Researcher: The target is flagellar operon protein TIGR03826 from Dethiosulfovibrio: MSGGSGIKACALCGRAFFGTSEDMACGDCEGRYRRLRDQVREYLWHQPGQVASIDQISADLGVPMKIMRELMKDPRFKGKEID

The starting binder is a nanobody, numbered sequentially rather than by an antibody scheme: DVQLVESGGGLVQAGGSLRVSCAASGRTLSNYIVGWFRQAPGKEREFVAAIKWSSGTTYYADSVKGRFTISRDSAKNTVYLQMNSLKPEDTAVYYCAAVGLNLPPNVTDPKDYFYWGQGTQVTVSS

Here is the predicted structure of the unmutated complex.
Amino acid sequence: MSGGSGIKACALCGRAFFGTSEDMACGDCEGRYRRLRDQVREYLWHQPGQVASIDQISADLGVPMKIMRELMKDPRFKGKEID
Amino acid sequence: DVQLVESGGGLVQAGGSLRVSCAASGRTLSNYIVGWFRQAPGKEREFVAAIKWSSGTTYYADSVKGRFTISRDSAKNTVYLQMNSLKPEDTAVYYCAAVGLNLPPNVTDPKDYFYWGQGTQVTVSS
């Protein structure tokens, strides 16, 4: 049995969906989530030291803090904006 | 985060005018697209108008083009919707919504907007 699949809350809309530990968004939100993730990576690439607080990212990209906190749970960010 | 508060709704005669306002707090709207949507009883929320803050570029639903004007006031961090030549079918709750410019939305799709106000009622009597 895979230990990576289960019921998760969508990072964008909050609805329950089945996914792996790497799946952050439901099928309806997947495209928008991927675009958001890529935009945050692009933003960080252009920051000094490639570091920014989530409040700074939220303000500059216009993304609610609650969505930013969900994004930070993505293993690709390791709980920090750069890790 | 951004909080949006609509005001200026009310009762107005057909053919009349009304201006609704959306005051934002928490952040300036300089990096945002701000839109107006409306919802009549029993109907889905529909796009009315939007403005890209930085460029001033505006968008209008066909049903309001020529009658409604969206504008912004940077000093007050506020977006306005001037509604002229009002018709009974304009009766609805008008909602202000916002989303960041760097997460490019479909400006007419309410699902693409992350911040929403509580709405203000506009009633147009015949």

Modeller: All structures here are computed, so every effect on binding is a prediction rather than a measurement.

Researcher: If the binder carried Val99→Tyr/Gly100→Gln in CDR3, would its binding get stronger?

Modeller: No, it is predicted to weaken, so the parent sequence stays. Val99 only grazes target Gly62, while Gly100 hydrogen-bonds to it, backbone to backbone. The variant has no reliable pose. Such a close approach may leave little room for larger side chains.

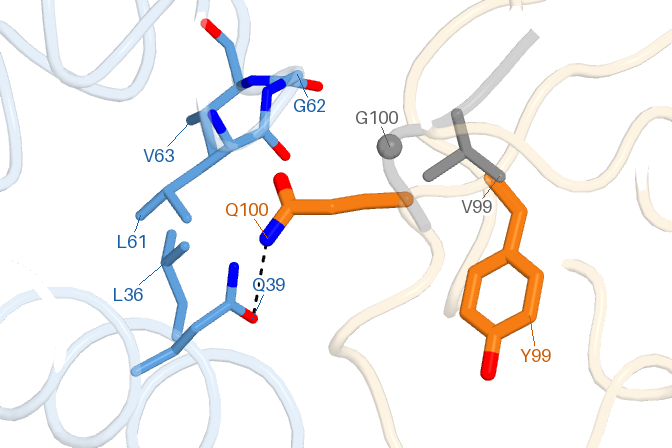
Val99→Tyr/Gly100→Gln near target Leu61, Gly62 and Val63, with old side chains gray, new ones orange and target residues blue. In every panel, a dashed line is a polar contact in that particular model; the discussion ignores those that don't recur across predictions.

Researcher: Does the Leu103→Tyr/Asn106→His variant, also in CDR3, lose affinity?

Modeller: No, it gains predicted affinity and becomes the parent sequence. Leu103 rests against Leu36 and Gln39 on a target helix, and the larger tyrosine also reaches Arg35. Position 106 has no steady contact either way, so the ring is the likelier contributor. Elsewhere, binder Tyr32 and Pro104 gain hydrogen bonds to target Ala59 and Arg35, respectively, while binder Asp112 loses its salt bridge to target Arg32.

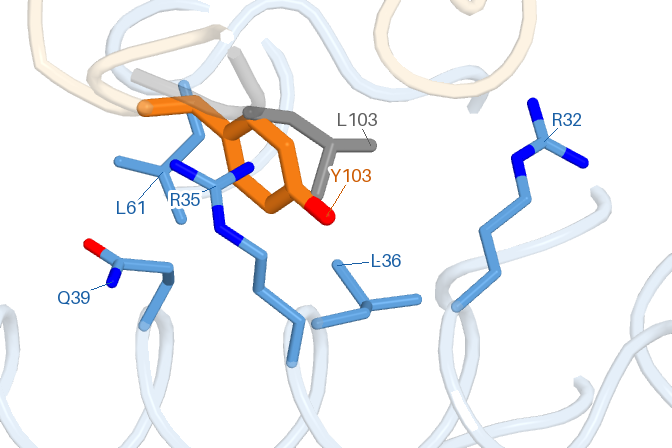
Leu103→Tyr beside target Arg35, Leu36 and Gln39.

Researcher: Would Val107→Ile/Phe114→Trp, further along CDR3, make a stronger or a weaker candidate?

Modeller: Stronger, the prediction suggests, and both mutations carry forward. Phe114 lies against target Arg32, Val63, Pro64 and Ile67. Tryptophan keeps these and adds Leu12 and Leu36, so its broader ring probably fills this largely hydrophobic patch better. Neither residue at 107 steadily touches the target.

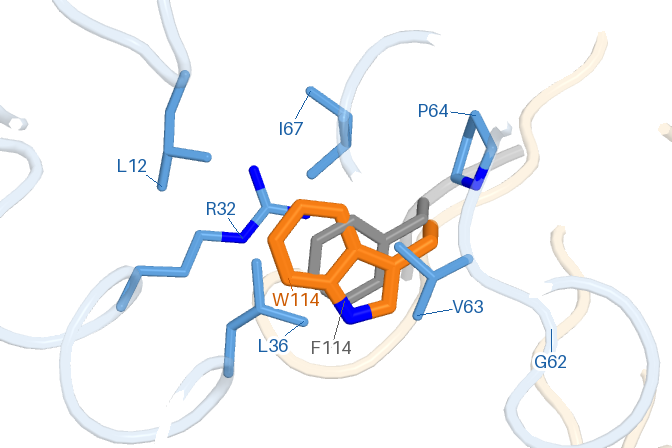
Phe114→Trp among target Leu12, Arg32, Leu36, Val63, Pro64 and Ile67.

Researcher: With Thr57→Ser in CDR2 and Pro104→Gly in CDR3, would binding get stronger?

Modeller: No, it is expected to weaken sharply, and neither is kept. Position 57 makes no lasting contact before or after. Pro104 leans on target Gln39 and hydrogen-bonds through its backbone to target Arg35, and here glycine does neither. With these neighbours, the loop may depend on proline's rigidity.

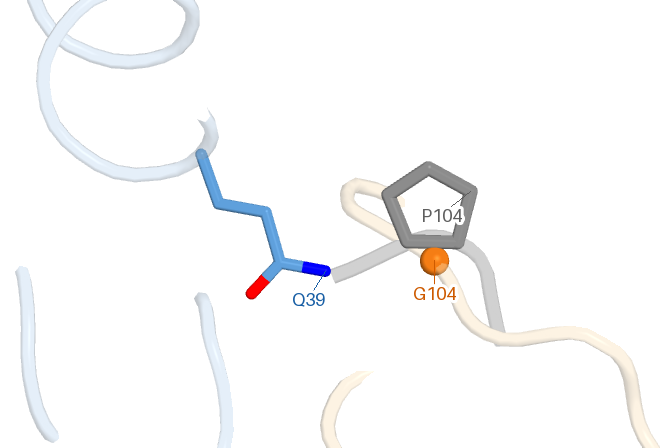
Pro104→Gly beside target Gln39.

Researcher: Does the Arg27→Ile/Ala98→Pro/Asn102→His variant lose affinity?

Modeller: Yes, much predicted affinity is lost, so the parent sequence stands. Arg27 in CDR1 lies against target Ser58 and Ala59 and hydrogen-bonds to Ser58, while Ala98 and Asn102 in CDR3 make only glancing contact. No dependable pose emerges for the variant. Isoleucine's side chain cannot hydrogen-bond and proline may distort the base of CDR3, but their effects cannot be separated.

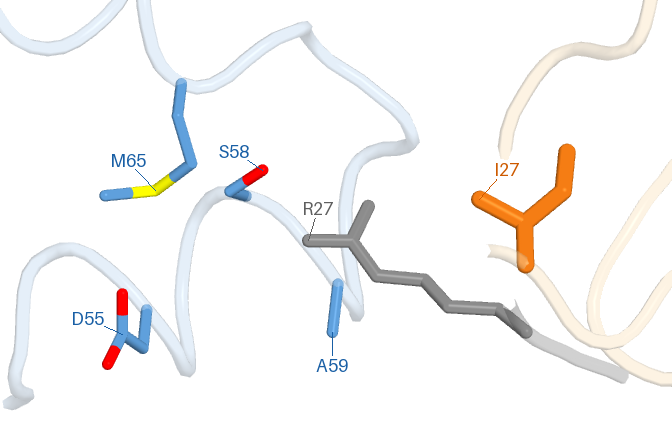
Arg27→Ile overlaid on the parent pose, near target Ser58 and Ala59.

Researcher: Would Lys111→Gln/Trp114→Gln in CDR3 be a stronger or a weaker candidate?

Modeller: Far weaker in the prediction, and it is set aside. Lys111 bonds to target Arg32 through its backbone, which glutamine could also do. The variant cannot be placed with confidence, but the likelier harm is putting a small polar amide where Trp114 covers hydrophobic surface.

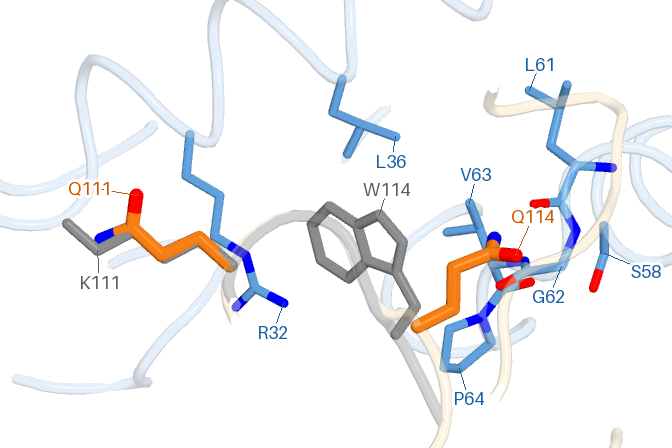
Lys111→Gln/Trp114→Gln overlaid on the parent pose, near target Arg32, Leu36, Val63 and Pro64.

Researcher: If the binder carried Tyr32→Ile/Gly100→Asn, would it bind more strongly?

Modeller: No, modelled binding weakens greatly, and both are dropped. Binder Tyr32 in CDR1 covers target Gly62 and hydrogen-bonds to the Ala59 backbone, whereas isoleucine holds no steady contact. Gly100, by now paired with the backbone of target Leu61, gives way to an asparagine that merely brushes Leu61 and Gly62. The pose shifts, and binder Asp1 loses its packing against target Pro64 and Met65. The original pair may help set the binder's orientation.

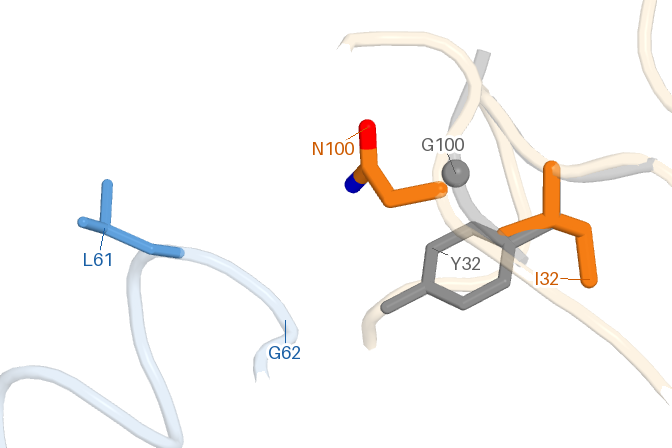
Tyr32→Ile/Gly100→Asn near target Leu61 and Gly62, with the parent binder overlaid on the new pose.

Researcher: Does Asn102→Pro/Tyr103→Leu/Trp114→Phe cost affinity?

Modeller: Yes, the computed loss is large, and the parent sequence is unchanged. Asn102 only skims the target, but Tyr103 and Trp114 both press on target Leu36 and its surroundings. The variant has no trustworthy pose. Shrinking both rings probably sacrifices packing, and proline may also strain the loop.

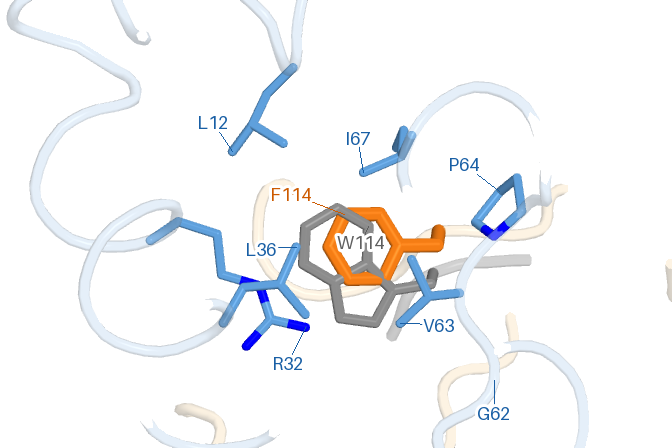
Trp114→Phe among target Leu12, Arg32, Leu36, Pro64 and Ile67.

Researcher: Would Arg27→Tyr/Tyr103→Thr be a stronger or a weaker binder?

Modeller: Much weaker, by the prediction, so it is not kept. Tyr27 still meets target Ser58 and Ala59 and hydrogen-bonds to Ser58, though arginine's bond to the backbone there is gone. Thr103 loses tyrosine's contacts with target Leu36, Gln39 and Leu61. Threonine seems too short to span them, which may be the greater cost.

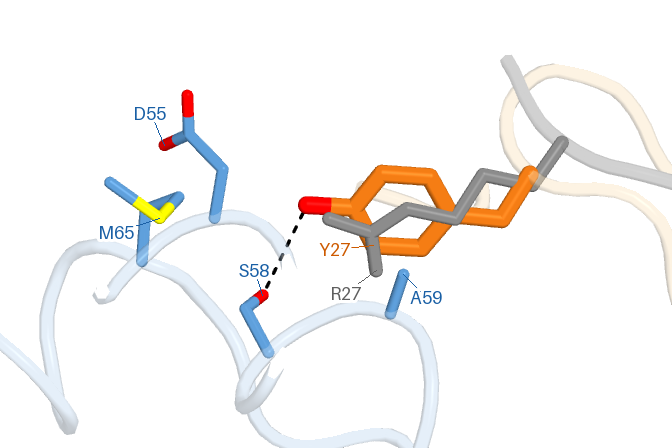
Arg27→Tyr beside target Asp55, Ser58 and Ala59.

Researcher: Would Arg27→Leu/Tyr32→Ser/Pro104→Gly strengthen binding?

Modeller: No, predicted binding falls steeply, and the parent sequence remains. Binder Arg27 and Tyr32 hold target Ser58, Ala59 and Gly62, while Pro104 meets target Arg35 and Gln39. There is no convincing pose to inspect, but losing both CDR1 side chains plausibly loosens that side of the interface.

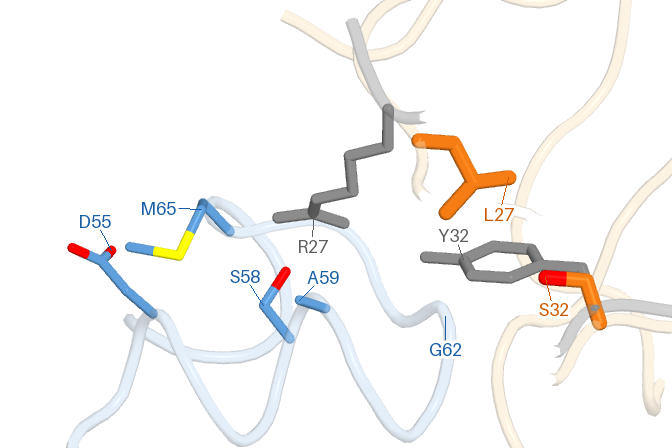
Arg27→Leu/Tyr32→Ser overlaid on the parent pose, near target Ser58, Ala59 and Gly62.

Researcher: Does the Asn102→Thr/His106→Tyr variant lose affinity?

Modeller: No, predicted affinity is about preserved, and without a gain the parent sequence stays. Asn102 skims target Gln39, Tyr43, Asp60 and Leu61, and threonine touches Arg35 and Gln39 just as lightly. His106 now rests on target Arg35, as does tyrosine, so one ring appears to substitute for the other.

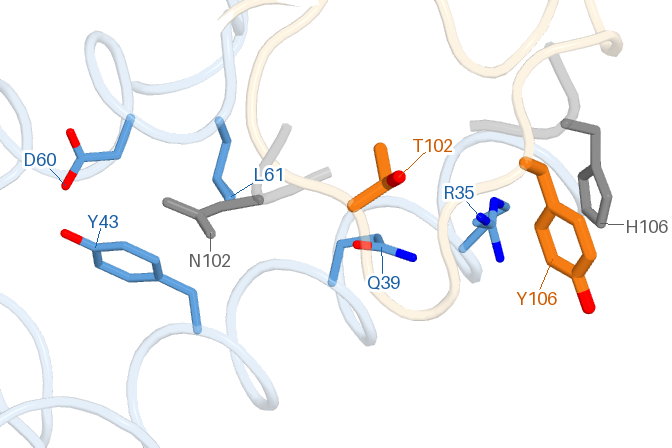
Asn102→Thr/His106→Tyr near target Arg35, Gln39, Tyr43 and Asp60.

Researcher: Would Leu101→Ile/Asn102→Leu/Pro104→Gly, all in CDR3, be a stronger or a weaker candidate?

Modeller: Stronger, it seems from the prediction, and it becomes the parent sequence. Position 101 grazes target Asp60 either way, but Leu102 settles against Asp60 where asparagine hardly engages. Gly104 gives up proline's contact with target Gln39 yet keeps the backbone bond to Arg35. Since Pro104→Gly also appears in two unfavorable rounds, its effect may depend on its neighbours, with leucine's packing perhaps steadying the loop.

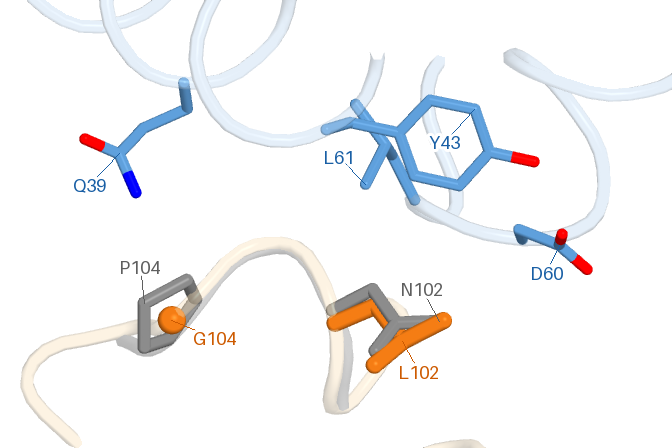
Asn102→Leu/Pro104→Gly near target Gln39, Tyr43, Asp60 and Leu61.

Researcher: If the binder carried Tyr32→Leu/Trp114→Tyr, would binding get stronger?

Modeller: No, it is predicted to weaken markedly, and neither carries forward. Leu32 lacks the hydrogen bond to target Ala59 and scarcely reaches Gly62. Tyr114 retains much of tryptophan's footprint but misses target Leu12 and Leu36. Binder Arg27 also lets go of target Ser58, so the damage seems to involve both loops.

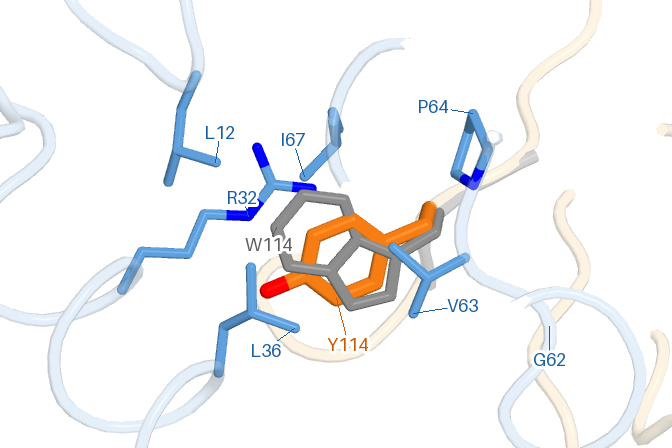
Trp114→Tyr among target Leu12, Arg32, Leu36, Val63 and Pro64.

Researcher: Does Val99→Ala/Tyr103→Leu/Trp114→Phe lose affinity?

Modeller: Yes, a great deal in the model, so the parent sequence holds. Ala99 loses valine's faint contacts. Leu103 still meets target Leu36, Gln39 and Leu61, but lacks tyrosine's present contact with Val63 and backbone bond to Gln39. Phe114 no longer reaches target Leu12, Arg32 or Leu36, and binder Gly100 loses its bond to target Leu61. The smaller side chains apparently seat CDR3 less well.

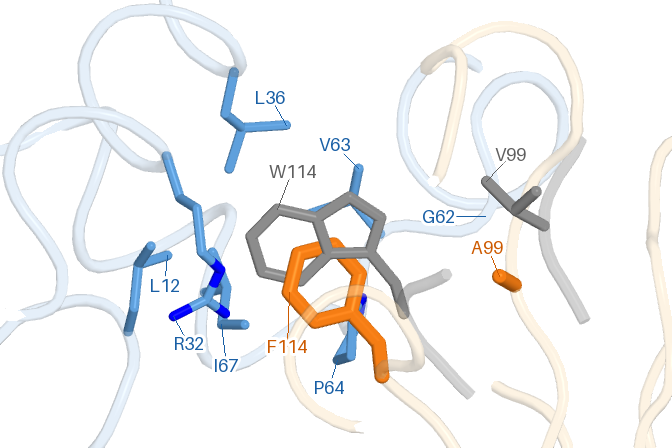
Val99→Ala/Trp114→Phe near target Leu12, Arg32, Leu36, Gly62 and Pro64.

Researcher: Would Arg27→Leu/Tyr103→Leu/Trp114→Asp be stronger or weaker?

Modeller: Far weaker, as computed, and it is discarded. The variant has no credible pose, so the reasons are inferred. Leucine cannot copy Arg27's side-chain hydrogen bonding near target Ser58, position 103 loses its ring, and aspartate puts a charge where Trp114 covers mostly nonpolar surface.

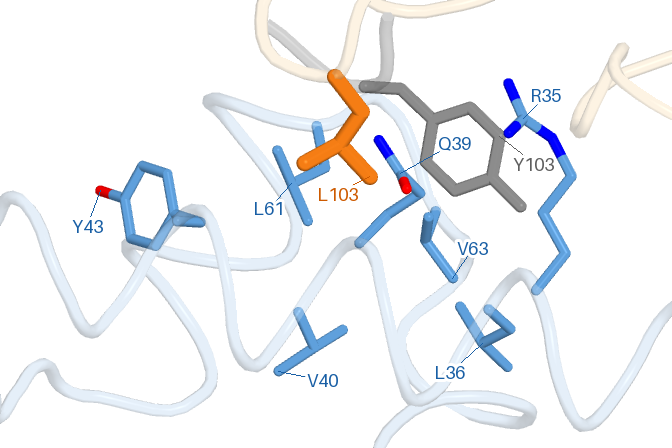
Tyr103→Leu overlaid on the parent pose, near target Leu36, Gln39, Leu61 and Val63.

Researcher: With Gly100→Leu/His106→Glu/Tyr115→Val, would binding get stronger?

Modeller: No, it is expected to weaken severely, and the parent sequence is retained. Gly100 pairs with the backbone of target Leu61, and His106 now just brushes target Arg35. Tyr115, at the end of CDR3, lies along target Gly62, Val63 and Pro64 and hydrogen-bonds to the Val63 backbone. The variant's placement is uncertain, but leucine may crowd the backbone pairing while valine covers less of that target loop.

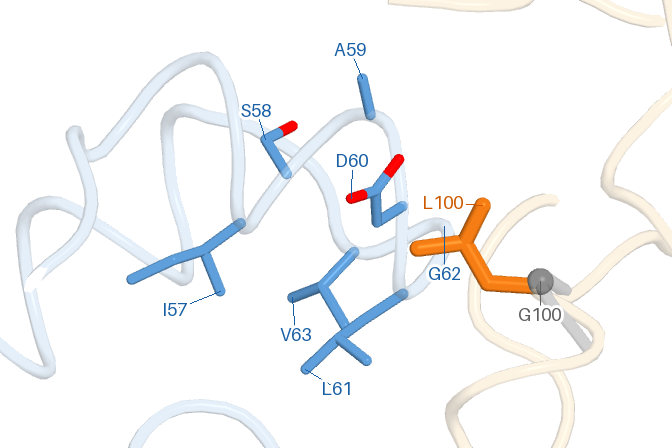
Gly100→Leu overlaid on the parent pose, near target Asp60, Leu61 and Gly62.

Researcher: Which design is best overall?

Modeller: The one carrying Leu101→Ile/Asn102→Leu/Leu103→Tyr/Pro104→Gly/Asn106→His/Val107→Ile/Phe114→Trp. It is predicted to bind far better than the starting nanobody, with a confidently modelled interface.

Its sequence is: DVQLVESGGGLVQAGGSLRVSCAASGRTLSNYIVGWFRQAPGKEREFVAAIKWSSGTTYYADSVKGRFTISRDSAKNTVYLQMNSLKPEDTAVYYCAAVGILYGPHITDPKDYWYWGQGTQVTVSS

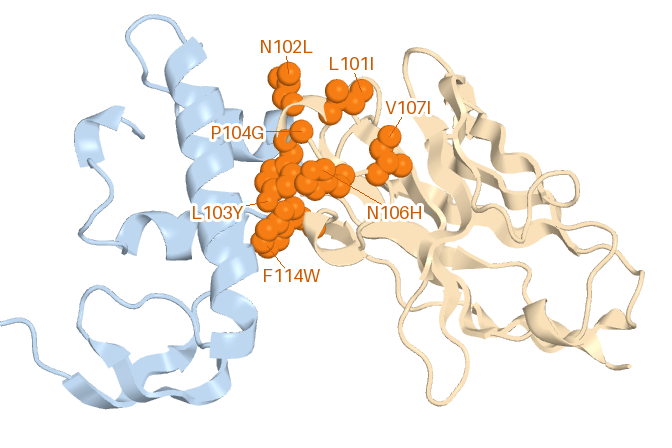
The whole final complex, with the target pale blue, the binder pale orange and side chains that differ from the start as orange spheres.

Researcher: What does this target want from a binder?

Modeller: The predictions favor large aromatics in CDR3: tryptophan at 114 across target Leu12, Arg32, Leu36, Val63, Pro64 and Ile67, tyrosine at 103 against target Leu36, Gln39, Leu61 and Val63, and tyrosine at 115 along the target's Gly62 to Pro64 loop. They also favor glycine at 100, where the backbones meet, and binder Arg27 and Tyr32 for hydrogen bonds to target Ser58 and Ala59. Leucine suits 102, at least alongside Ile101 and Gly104, while 106 appears more tolerant.

They argue against shrinking those aromatics, placing a small polar or charged residue at 114, adding bulk at 100, or removing the CDR1 hydrogen bonds. Because every round combines mutations, each preference for a single position remains an inference.